Client: The target is 1,4-dihydroxy-2-naphthoyl-CoA hydrolase.

Target sequence: MTYNRTIHFSDTDAAGVVYFAAFLSICHEAYENSLQVAGIDLKTFFTSSDIAIPIVHADIDFYQPLFCGDRIQINLTPTQLNETEFEIKYQVFNENNLDKLIAKATTKHVSINPKIRQRTSLSLSITQWLRSNQDDC

Starting minibinder: SEELEAEVRAALADEEAFLEEHREFAVEFGLGVVRVTGVDPASGRRFRAEHDLRRDESSVREI

Backbone model:
């Protein structure tokens, strides 16, 4: 899955650069977009009282600064880890220079029933989303 | 460099704040760790900052 966007002024800190200060938030936009493209209704998905899918671990590597107005391409590769977990690997490039990696990240996600605070199996819609993105690897 | 180390430390603080929304579940159901590494592409030097949400502990080191 690929997500393109412009770095906005609101993504930058007081120094005028995104030294990855908002990196997970930007990656989360790519995740949200890929769910939406797969036909998942984001409002229902993120406000469900029966299933929550929190991020439980994040690992971020950055190599280059980003500035307001930069055009980026984010490649997102979700992989199911087990019945209740998946991870997403992100790679960020300049849209006009795909040979140079700007940053990468890995996030781990766990499916939970928040009412009983227990792990629960990934939904069918999520497992379908995982399959549709695996062909891009 | 001390500049890259400071940038990595600042980046960790912002990414930790993002993961804080998930703190209860991250601690209960996962490792609850945020890790940020800055890499100087010219020299290959790397600085890593980590925050463990379960222990509320942070560290920064060259790797």
């Amino acid at each position: 899955m690929t997500y393109n966007r412009t770095i906005h002024f609101s993504d930058t800190d007081a120094a005028g650069v995104v030294y990855f200060a908002a990196f997970l938030s930007i990656c989360h936009e790519a995740y949200e977009n890929s769910l939406q493209v797969a036909g998942i209704d984001l409002k229902t998905f993120f406000t469900s009282s029966d299933i929550a899918i929190p991020i439980v671990h994040a690992d971020i590597d950055f190599y280059q600064p980003l500035f307001c107005g930069d055009r980026i391409q984010i490649n997102l590769t979700p992989t199911q880890l087990n019945e209740t977990e998946f991870e997403i690997k992100y790679q960020v490039f300049n849209e006009n220079n795909l040979d140079k990696l700007i940053a990468k990240a890995t996030t781990k996600h766990v499916s939970i029933n928040p009412k009983i605070r227990q792990r629960t199996s990934l939904s069918l819609s999520i497992t379908q989303w995982l399959r549709s993105n695996q062909d891009d690897c | 460099s001390e500049e890259l180390e400071a940038e990595v430390r600042a980046a960790l603080a912002d990414e930790e704040a993002f993961l804080e929304e998930h703190r209860e579940f991250a601690v209960e159901f996962g490792l609850g760790v945020v890790r940020v590494t800055g890499v100087d592409p010219a020299s290959g030097r790397r600085f890593r900052a980590e925050h463990d949400l379960r222990r509320d502990e942070s560290s920064v080191r060259e790797i």

Consultant: Every structure and outcome discussed here is a computational prediction, not a measurement.

Client: True or false: E7K with A26S is predicted to weaken the binder.

Consultant: True, predicted binding is far weaker, so the starting design remains the incumbent, the best so far. Its Glu7, in the first helix, rests against target Tyr19, and its Ala26, in the second, against target Val56. The variant cannot be placed reliably, and the charge reversal and the added hydroxyl cannot be judged separately.

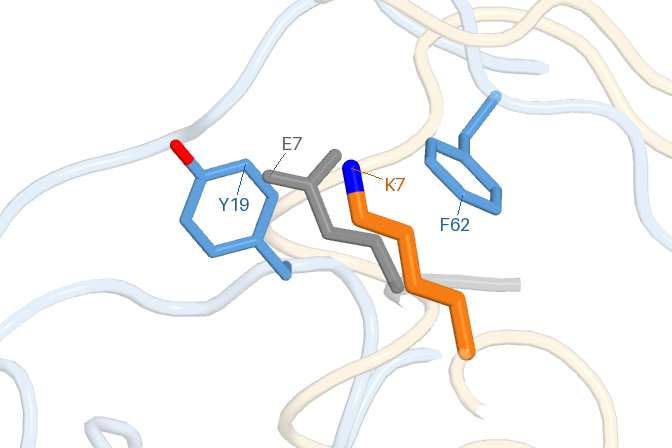
E7K near target Tyr19 and Phe62, with the variant overlaid on the earlier pose, the old side chain gray, the new one orange and target residues blue. Throughout, dashed lines are the polar contacts of just the one model drawn; the description keeps to bonds found in a majority of the models.

Client: Does F25L reduce the binder's predicted affinity?

Consultant: Yes, it is expected to reduce it greatly. Phe25, in the binder's second helix, lies against target Pro54 and Ile112, and with leucine no dependable pose emerges. Leucine is also hydrophobic, so the ring's size and flat shape probably matter.

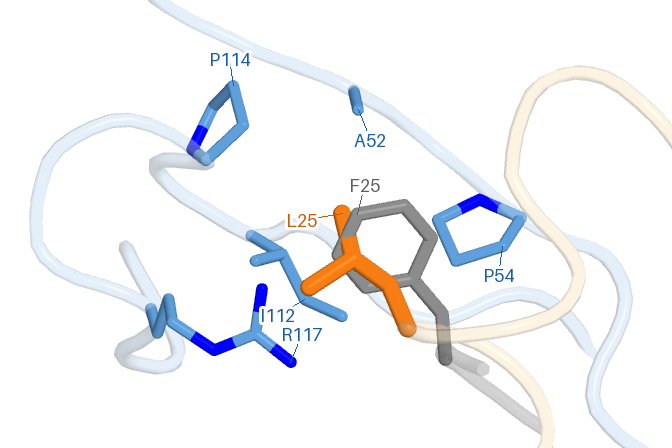
F25L beside target Ala52, Pro54, Ile112, Pro114 and Arg117.

Client: Verdict on E2D with E7Q?

Consultant: Beneficial in the predictions, and the pair is carried forward. Binder position 2 has no lasting target contact with either side chain. Position 7 loses its charge and shifts from target Tyr19 to Phe20. A neutral amide may suit these aromatic neighbours better, but this step does not separate the two substitutions.

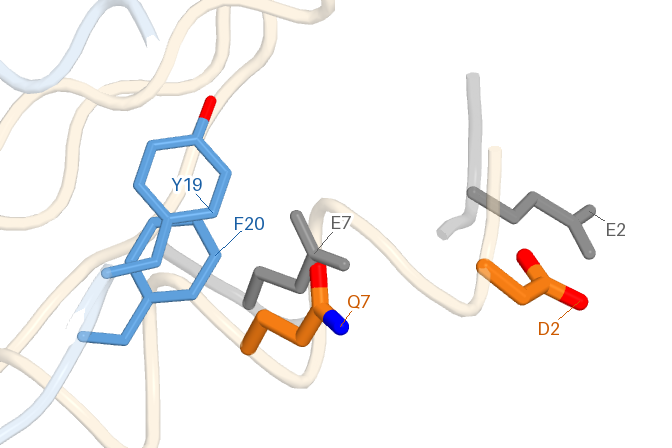
E7Q and E2D, shown with target Tyr19 and Phe20.

Client: If Q7I and G38Q went in, would the complex be more or less stable?

Consultant: About equally stable, as modelled, so the incumbent stays. Binder Ile7 keeps the contact with target Phe20 and adds Tyr19. On the binder's strand, Gly38 only grazes target Phe20 and Phe62, whereas Gln38 leans on Tyr19. Binder Asp14 also reaches target Ala21. The extra contact brings no evident benefit.

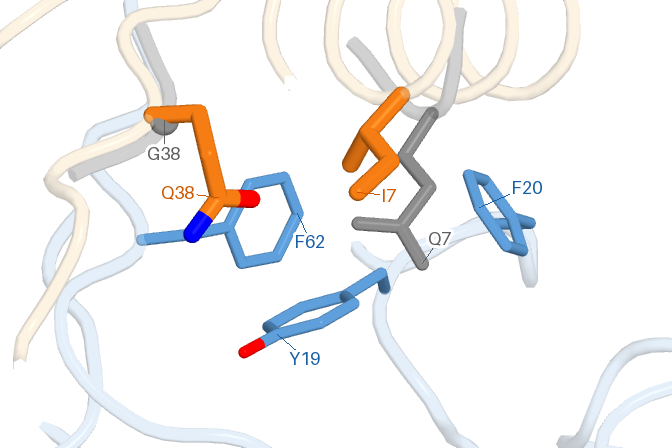
G38Q and Q7I near target Tyr19, Phe20 and Phe62.

Client: Is the effect of E15A on predicted affinity positive, negative, or null?

Consultant: Positive by prediction, and Ala15 joins the incumbent. Glu15, in the binder's first helix, hydrogen-bonds to the backbone of target Phe23 and Leu24 and presses against those residues and Ile60. Alanine keeps only the Leu24 contact, while binder Asp14 gains one with target Ala21. Holding a charge among such nonpolar residues may cost more than the hydrogen bonds repay.

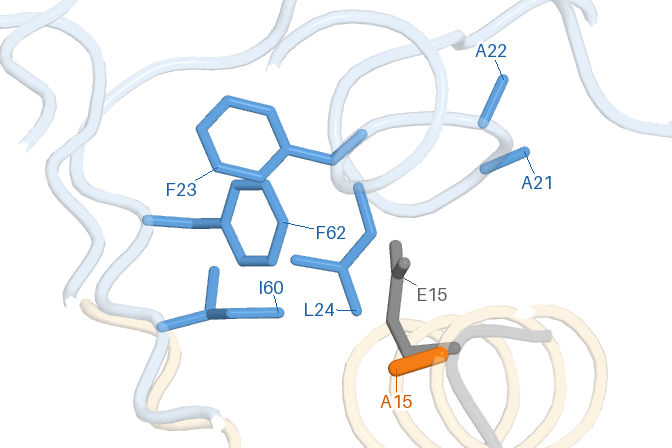
E15A among target Ala21, Ala22, Phe23, Leu24, Ile60 and Phe62.

Client: True or false: H22S with T37S weakens predicted binding.

Consultant: False; computed binding barely shifts, and neither is kept. In the loop between the binder's helices, Ser22 gives up histidine's packing against target Pro54 and Ile55 but preserves the hydrogen bond to the Ile55 backbone. Binder Ser37 retains the backbone pairing with target Ile60 and Phe62 and adds a hydrogen bond to Asp61, while binder Leu19 leaves target Leu24. Both positions may be tolerant, or the effects may cancel.

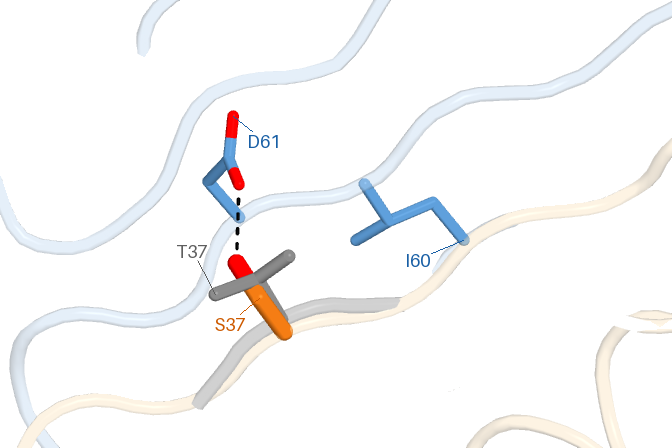
T37S beside target Ile60 and Asp61.

Client: Does F18A reduce the expected affinity?

Consultant: Yes, predicted affinity falls. From the binder's first helix, Phe18 covers target Leu24, Ser25 and His28. Alanine hardly reaches Leu24, and binder Ala15 loses that residue too. The ring seems to fill space that a methyl group leaves empty.

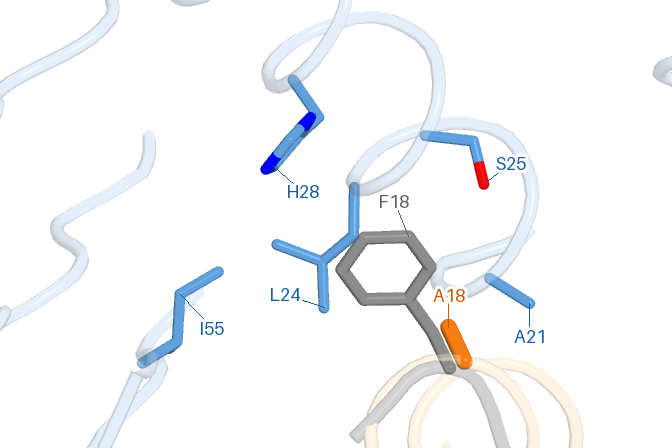
F18A facing target Ala21, Leu24, Ser25, His28 and Ile55.

Client: Verdict on A15P with F29V?

Consultant: Severely detrimental to predicted binding. In the incumbent, Ala15 touches target Leu24, while Phe29 in the second helix lies against target Ile112, Arg117, Gln118 and Arg119. The variant has no trustworthy placement. Proline can disrupt a helix, and valine is smaller than phenylalanine and a poor helix former, so either could contribute.

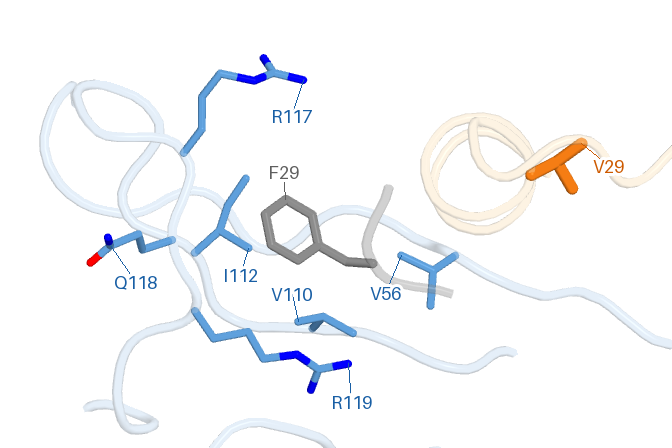
F29V, with the variant overlaid on the earlier pose, near target Ile112, Arg117, Gln118 and Arg119.

Client: With E24Q and F29E, would the complex be more or less stable?

Consultant: More stable in the prediction, making this the incumbent. In the binder's second helix, position 24 trades its salt bridge with target Arg117 for a hydrogen bond and packing. Position 29 trades its broad aromatic contact and a backbone hydrogen bond for a salt bridge with target Arg119, plausibly a better match for this basic loop.

Elsewhere, binder Ala10 meets target Ala21, and binder Asp14 touches target Ala22 and hydrogen-bonds to the Leu24 backbone. Binder Leu19 and His22 let go of target Leu24 and Ile55, respectively. This step alone cannot divide the credit.

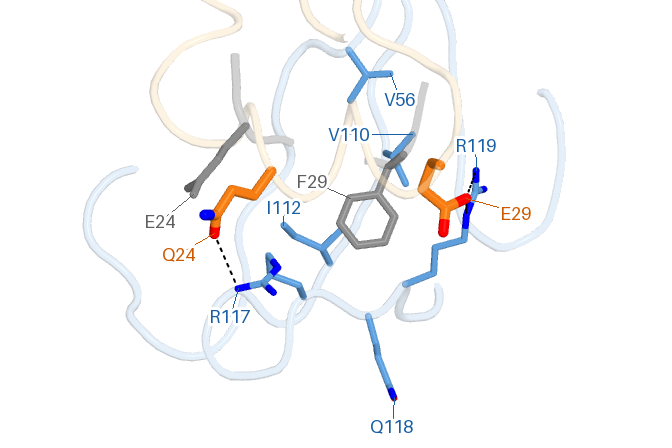
F29E and E24Q near target Ile112, Arg117, Gln118 and Arg119.

Client: Is the predicted effect of L4Y with Q24Y positive, negative, or null?

Consultant: Strongly negative for computed affinity. Leu4, in the binder's first helix, has no persistent target contact, while binder Gln24 hydrogen-bonds to target Arg117. With both tyrosines there is no reliable pose, so the contacts cannot tell us which is responsible.

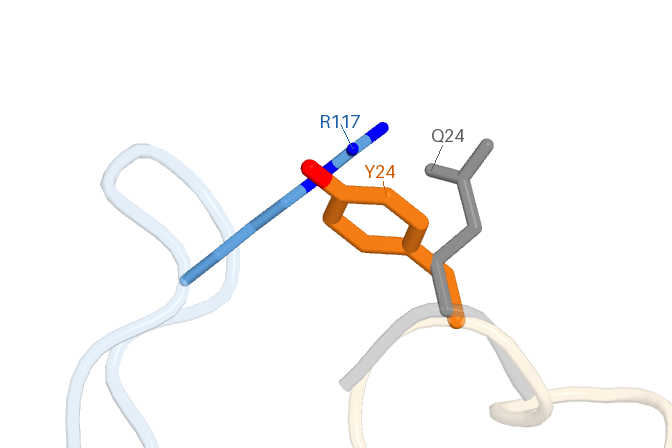
Q24Y beside target Arg117.

Client: True or false: Q7E with F25L makes a weaker binder in the predictions.

Consultant: True, it is predicted to be far weaker. In the incumbent, Gln7 hydrogen-bonds to target Asp13 and touches Tyr19, and Phe25 now nestles among target Val56, Val110, Ile112, Arg117 and Arg119. The variant finds no convincing pose. Binder Glu7 might repel target Asp13, but the earlier F25L result suggests that leucine could be enough to explain the loss.

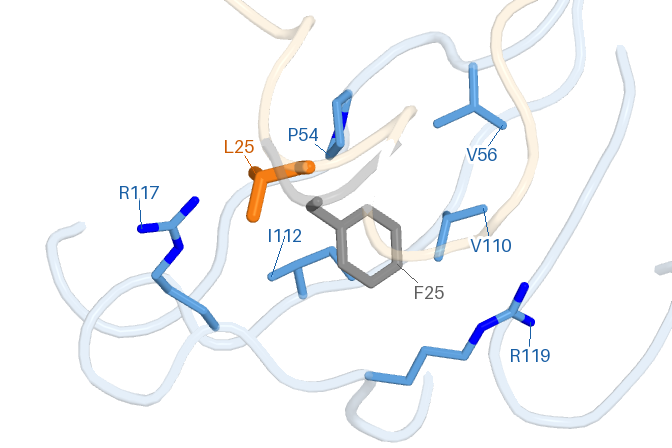
F25L among target Pro54, Val56, Val110, Ile112, Arg117 and Arg119.

Client: Does F25L reduce predicted affinity when paired with E29F?

Consultant: Yes, modelled affinity drops sharply. Binder Leu25 rests only against target Pro54. Binder Phe29 exchanges the salt bridge for its earlier contacts with target Ile112 and Arg117 through Arg119, so a ring there apparently cannot replace one at 25. The contacts that binder Ala10 and Asp14 gain with E24Q and F29E also disappear.

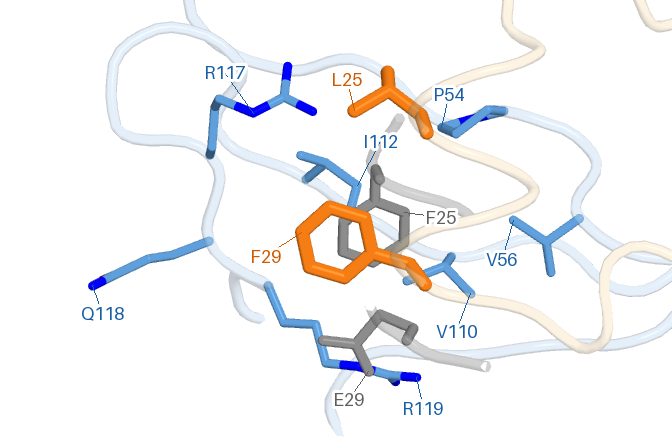
F25L and E29F with target Pro54, Ile112, Arg117, Gln118 and Arg119.

Client: Verdict on F25L alone in this incumbent?

Consultant: Highly detrimental, by prediction. Leucine merely brushes target Ile112, Pro114 and Arg117, without the ring's reach to Val56, Val110 and Arg119. The same contacts of binder Ala10 and Asp14 vanish. Leucine alone thus fares badly in two backgrounds, which suggests that hydrophobicity is not sufficient here.

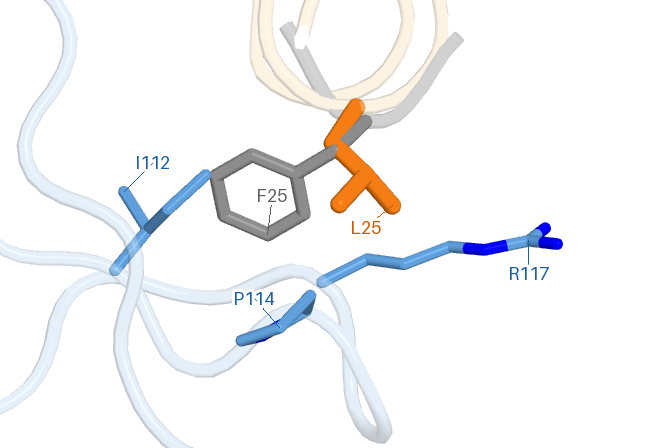
F25L, with the old binder overlaid on the new pose, near target Ile112, Pro114 and Arg117.

Client: If F25N and R35M went in, would the complex be more or less stable?

Consultant: Much less stable, as computed. Binder Phe25 gives way to a small polar group at a largely nonpolar patch. Arg35, on the binder's strand, pairs through its backbone with target Ala58 and Ile60 and touches Asp59. Methionine could in principle keep that pairing, so I suspect the lost ring, but the variant cannot be placed with confidence and neither substitution is isolated.

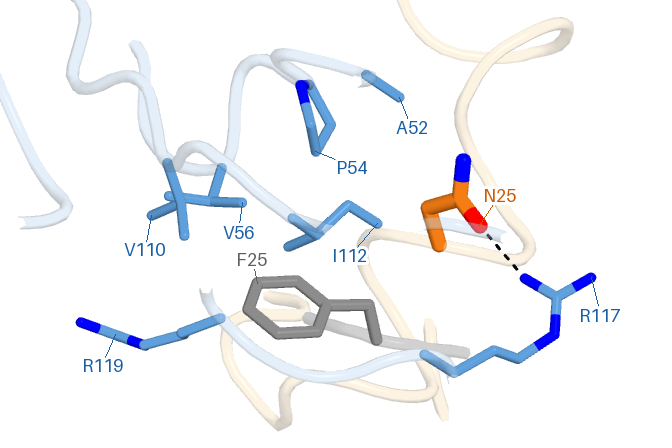
F25N near target Pro54, Val56, Val110, Ile112, Arg117 and Arg119.

Client: Is the effect of E29F alone positive, negative, or null?

Consultant: Negative for predicted affinity. Binder Phe29 regains its contacts along target Ile112 and Arg117 through Arg119 but forfeits the salt bridge. Binder Leu19 and His22 recover contacts with target Leu24 and Ile55, while binder Ala10 loses target Ala21 and binder Asp14 rearranges. Since Gln24 stays, this step shows that glutamate itself is preferred at 29, probably for its charge.

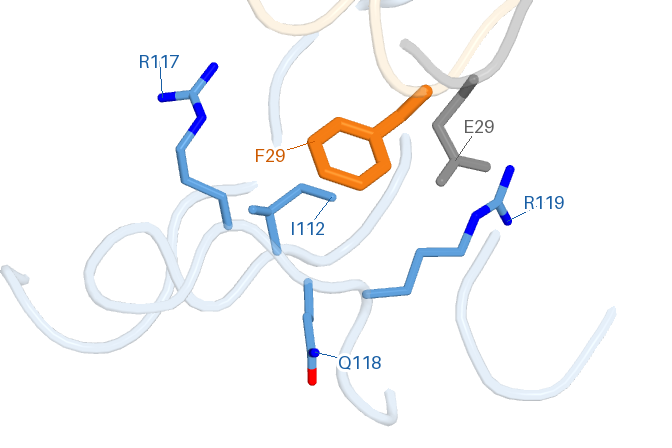
E29F beside target Ile112, Arg117, Gln118 and Arg119.

Client: True or false: Q7F with V39S weakens modelled binding.

Consultant: True, it is expected to weaken. Binder Phe7 touches target Tyr19, Phe20 and Phe62 but lacks glutamine's hydrogen bond to Asp13. On the binder's strand, Ser39 keeps valine's backbone pairing with target Phe62 and its contact with Tyr63. Binder Ala10 and Asp14 again lose contacts. Either substitution could be the cause.

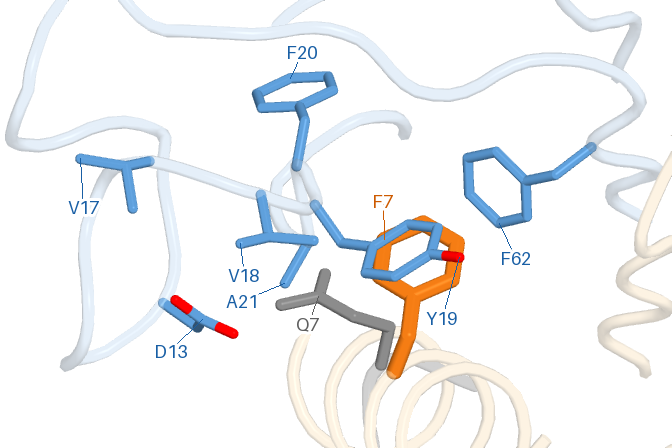
Q7F among target Asp13, Tyr19, Phe20 and Phe62.

Client: Does V33N reduce predicted affinity?

Consultant: Yes, it lowers it in the prediction. Both residues make the same backbone hydrogen bonds with target His57 and Ala58, so the local contacts do not explain it, although binder Ala10 and Asp14 lose contacts farther away. Valine favors strands more than asparagine does and may help hold the binder's shape.

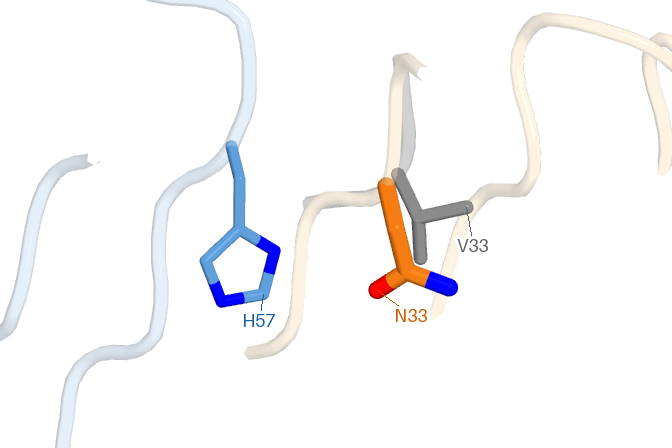
V33N beside target His57.

Client: Verdict on A26E with E29A?

Consultant: Very detrimental to expected binding. The pair puts a longer, charged side chain where binder Ala26 meets target Val56, and removes binder Glu29's salt bridge to target Arg119. No credible pose results. Crowding and the lost charge pair are both plausible reasons.

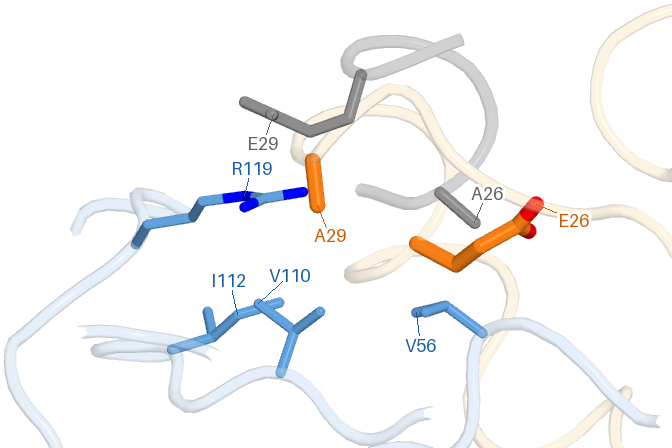
A26E and E29A near target Val56, Val110, Ile112 and Arg119.

Client: With E28D and E29W, would the complex be more or less stable?

Consultant: Far less stable, as modelled. Binder Asp28 keeps glutamate's salt bridge with target Arg117. Binder Trp29 lies against target Ile112, Arg117 and Arg119 but cannot form a salt bridge. Binder Leu19 and Phe25 pick up target Leu24 and Pro54, respectively, while binder Ala10 and Asp14 lose contacts. This fits a preference for charge over bulk at 29, though the shorter side chain at 28 may contribute.

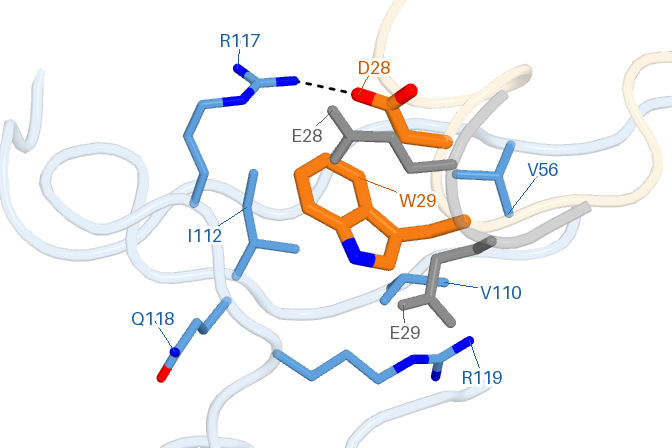
E29W and E28D with target Ile112, Arg117, Gln118 and Arg119.

Client: Which design comes out best overall?

Consultant: The incumbent carrying E2D, E7Q, E15A, E24Q and F29E. Its predicted binding is far better than the starting design's, and its interface is modelled with confidence.

Its sequence: SDELEAQVRAALADAEAFLEEHRQFAVEEGLGVVRVTGVDPASGRRFRAEHDLRRDESSVREI

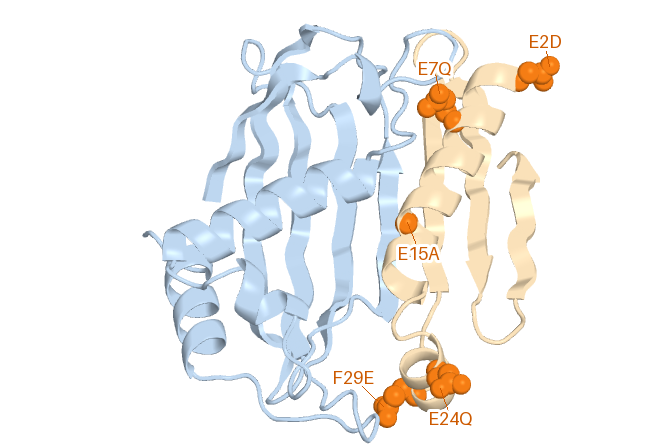
The whole final complex, with the target pale blue, the binder pale orange and the side chains that differ from the start as orange spheres.

Client: What does this target want from a binder?

Consultant: The predictions favor a binder whose residues 32 to 39 pair, backbone to backbone, with target Val56 to Phe62, supported by aromatic anchors on the helices. Binder Phe25 sits against target Val56, Val110 and Ile112, and binder Phe18 against the target helix at Leu24, Ser25 and His28. Shrinking either lowers predicted affinity, severely at 25.

They also favor polar partners for the target's basic loop: binder Gln24 and Glu28 for Arg117, and binder Glu29 for Arg119. Alanine is preferred to glutamate at binder position 15, beside target Leu24, and valine to asparagine at binder position 33. Glutamine at 7 and alanine at 26 look suitable, though that evidence comes only from paired substitutions, as does the apparent tolerance at 22, 37 and 38.

They argue against giving up either anchor, putting an aromatic ring at binder position 29, or assuming that a side chain is better simply because it touches more of the target.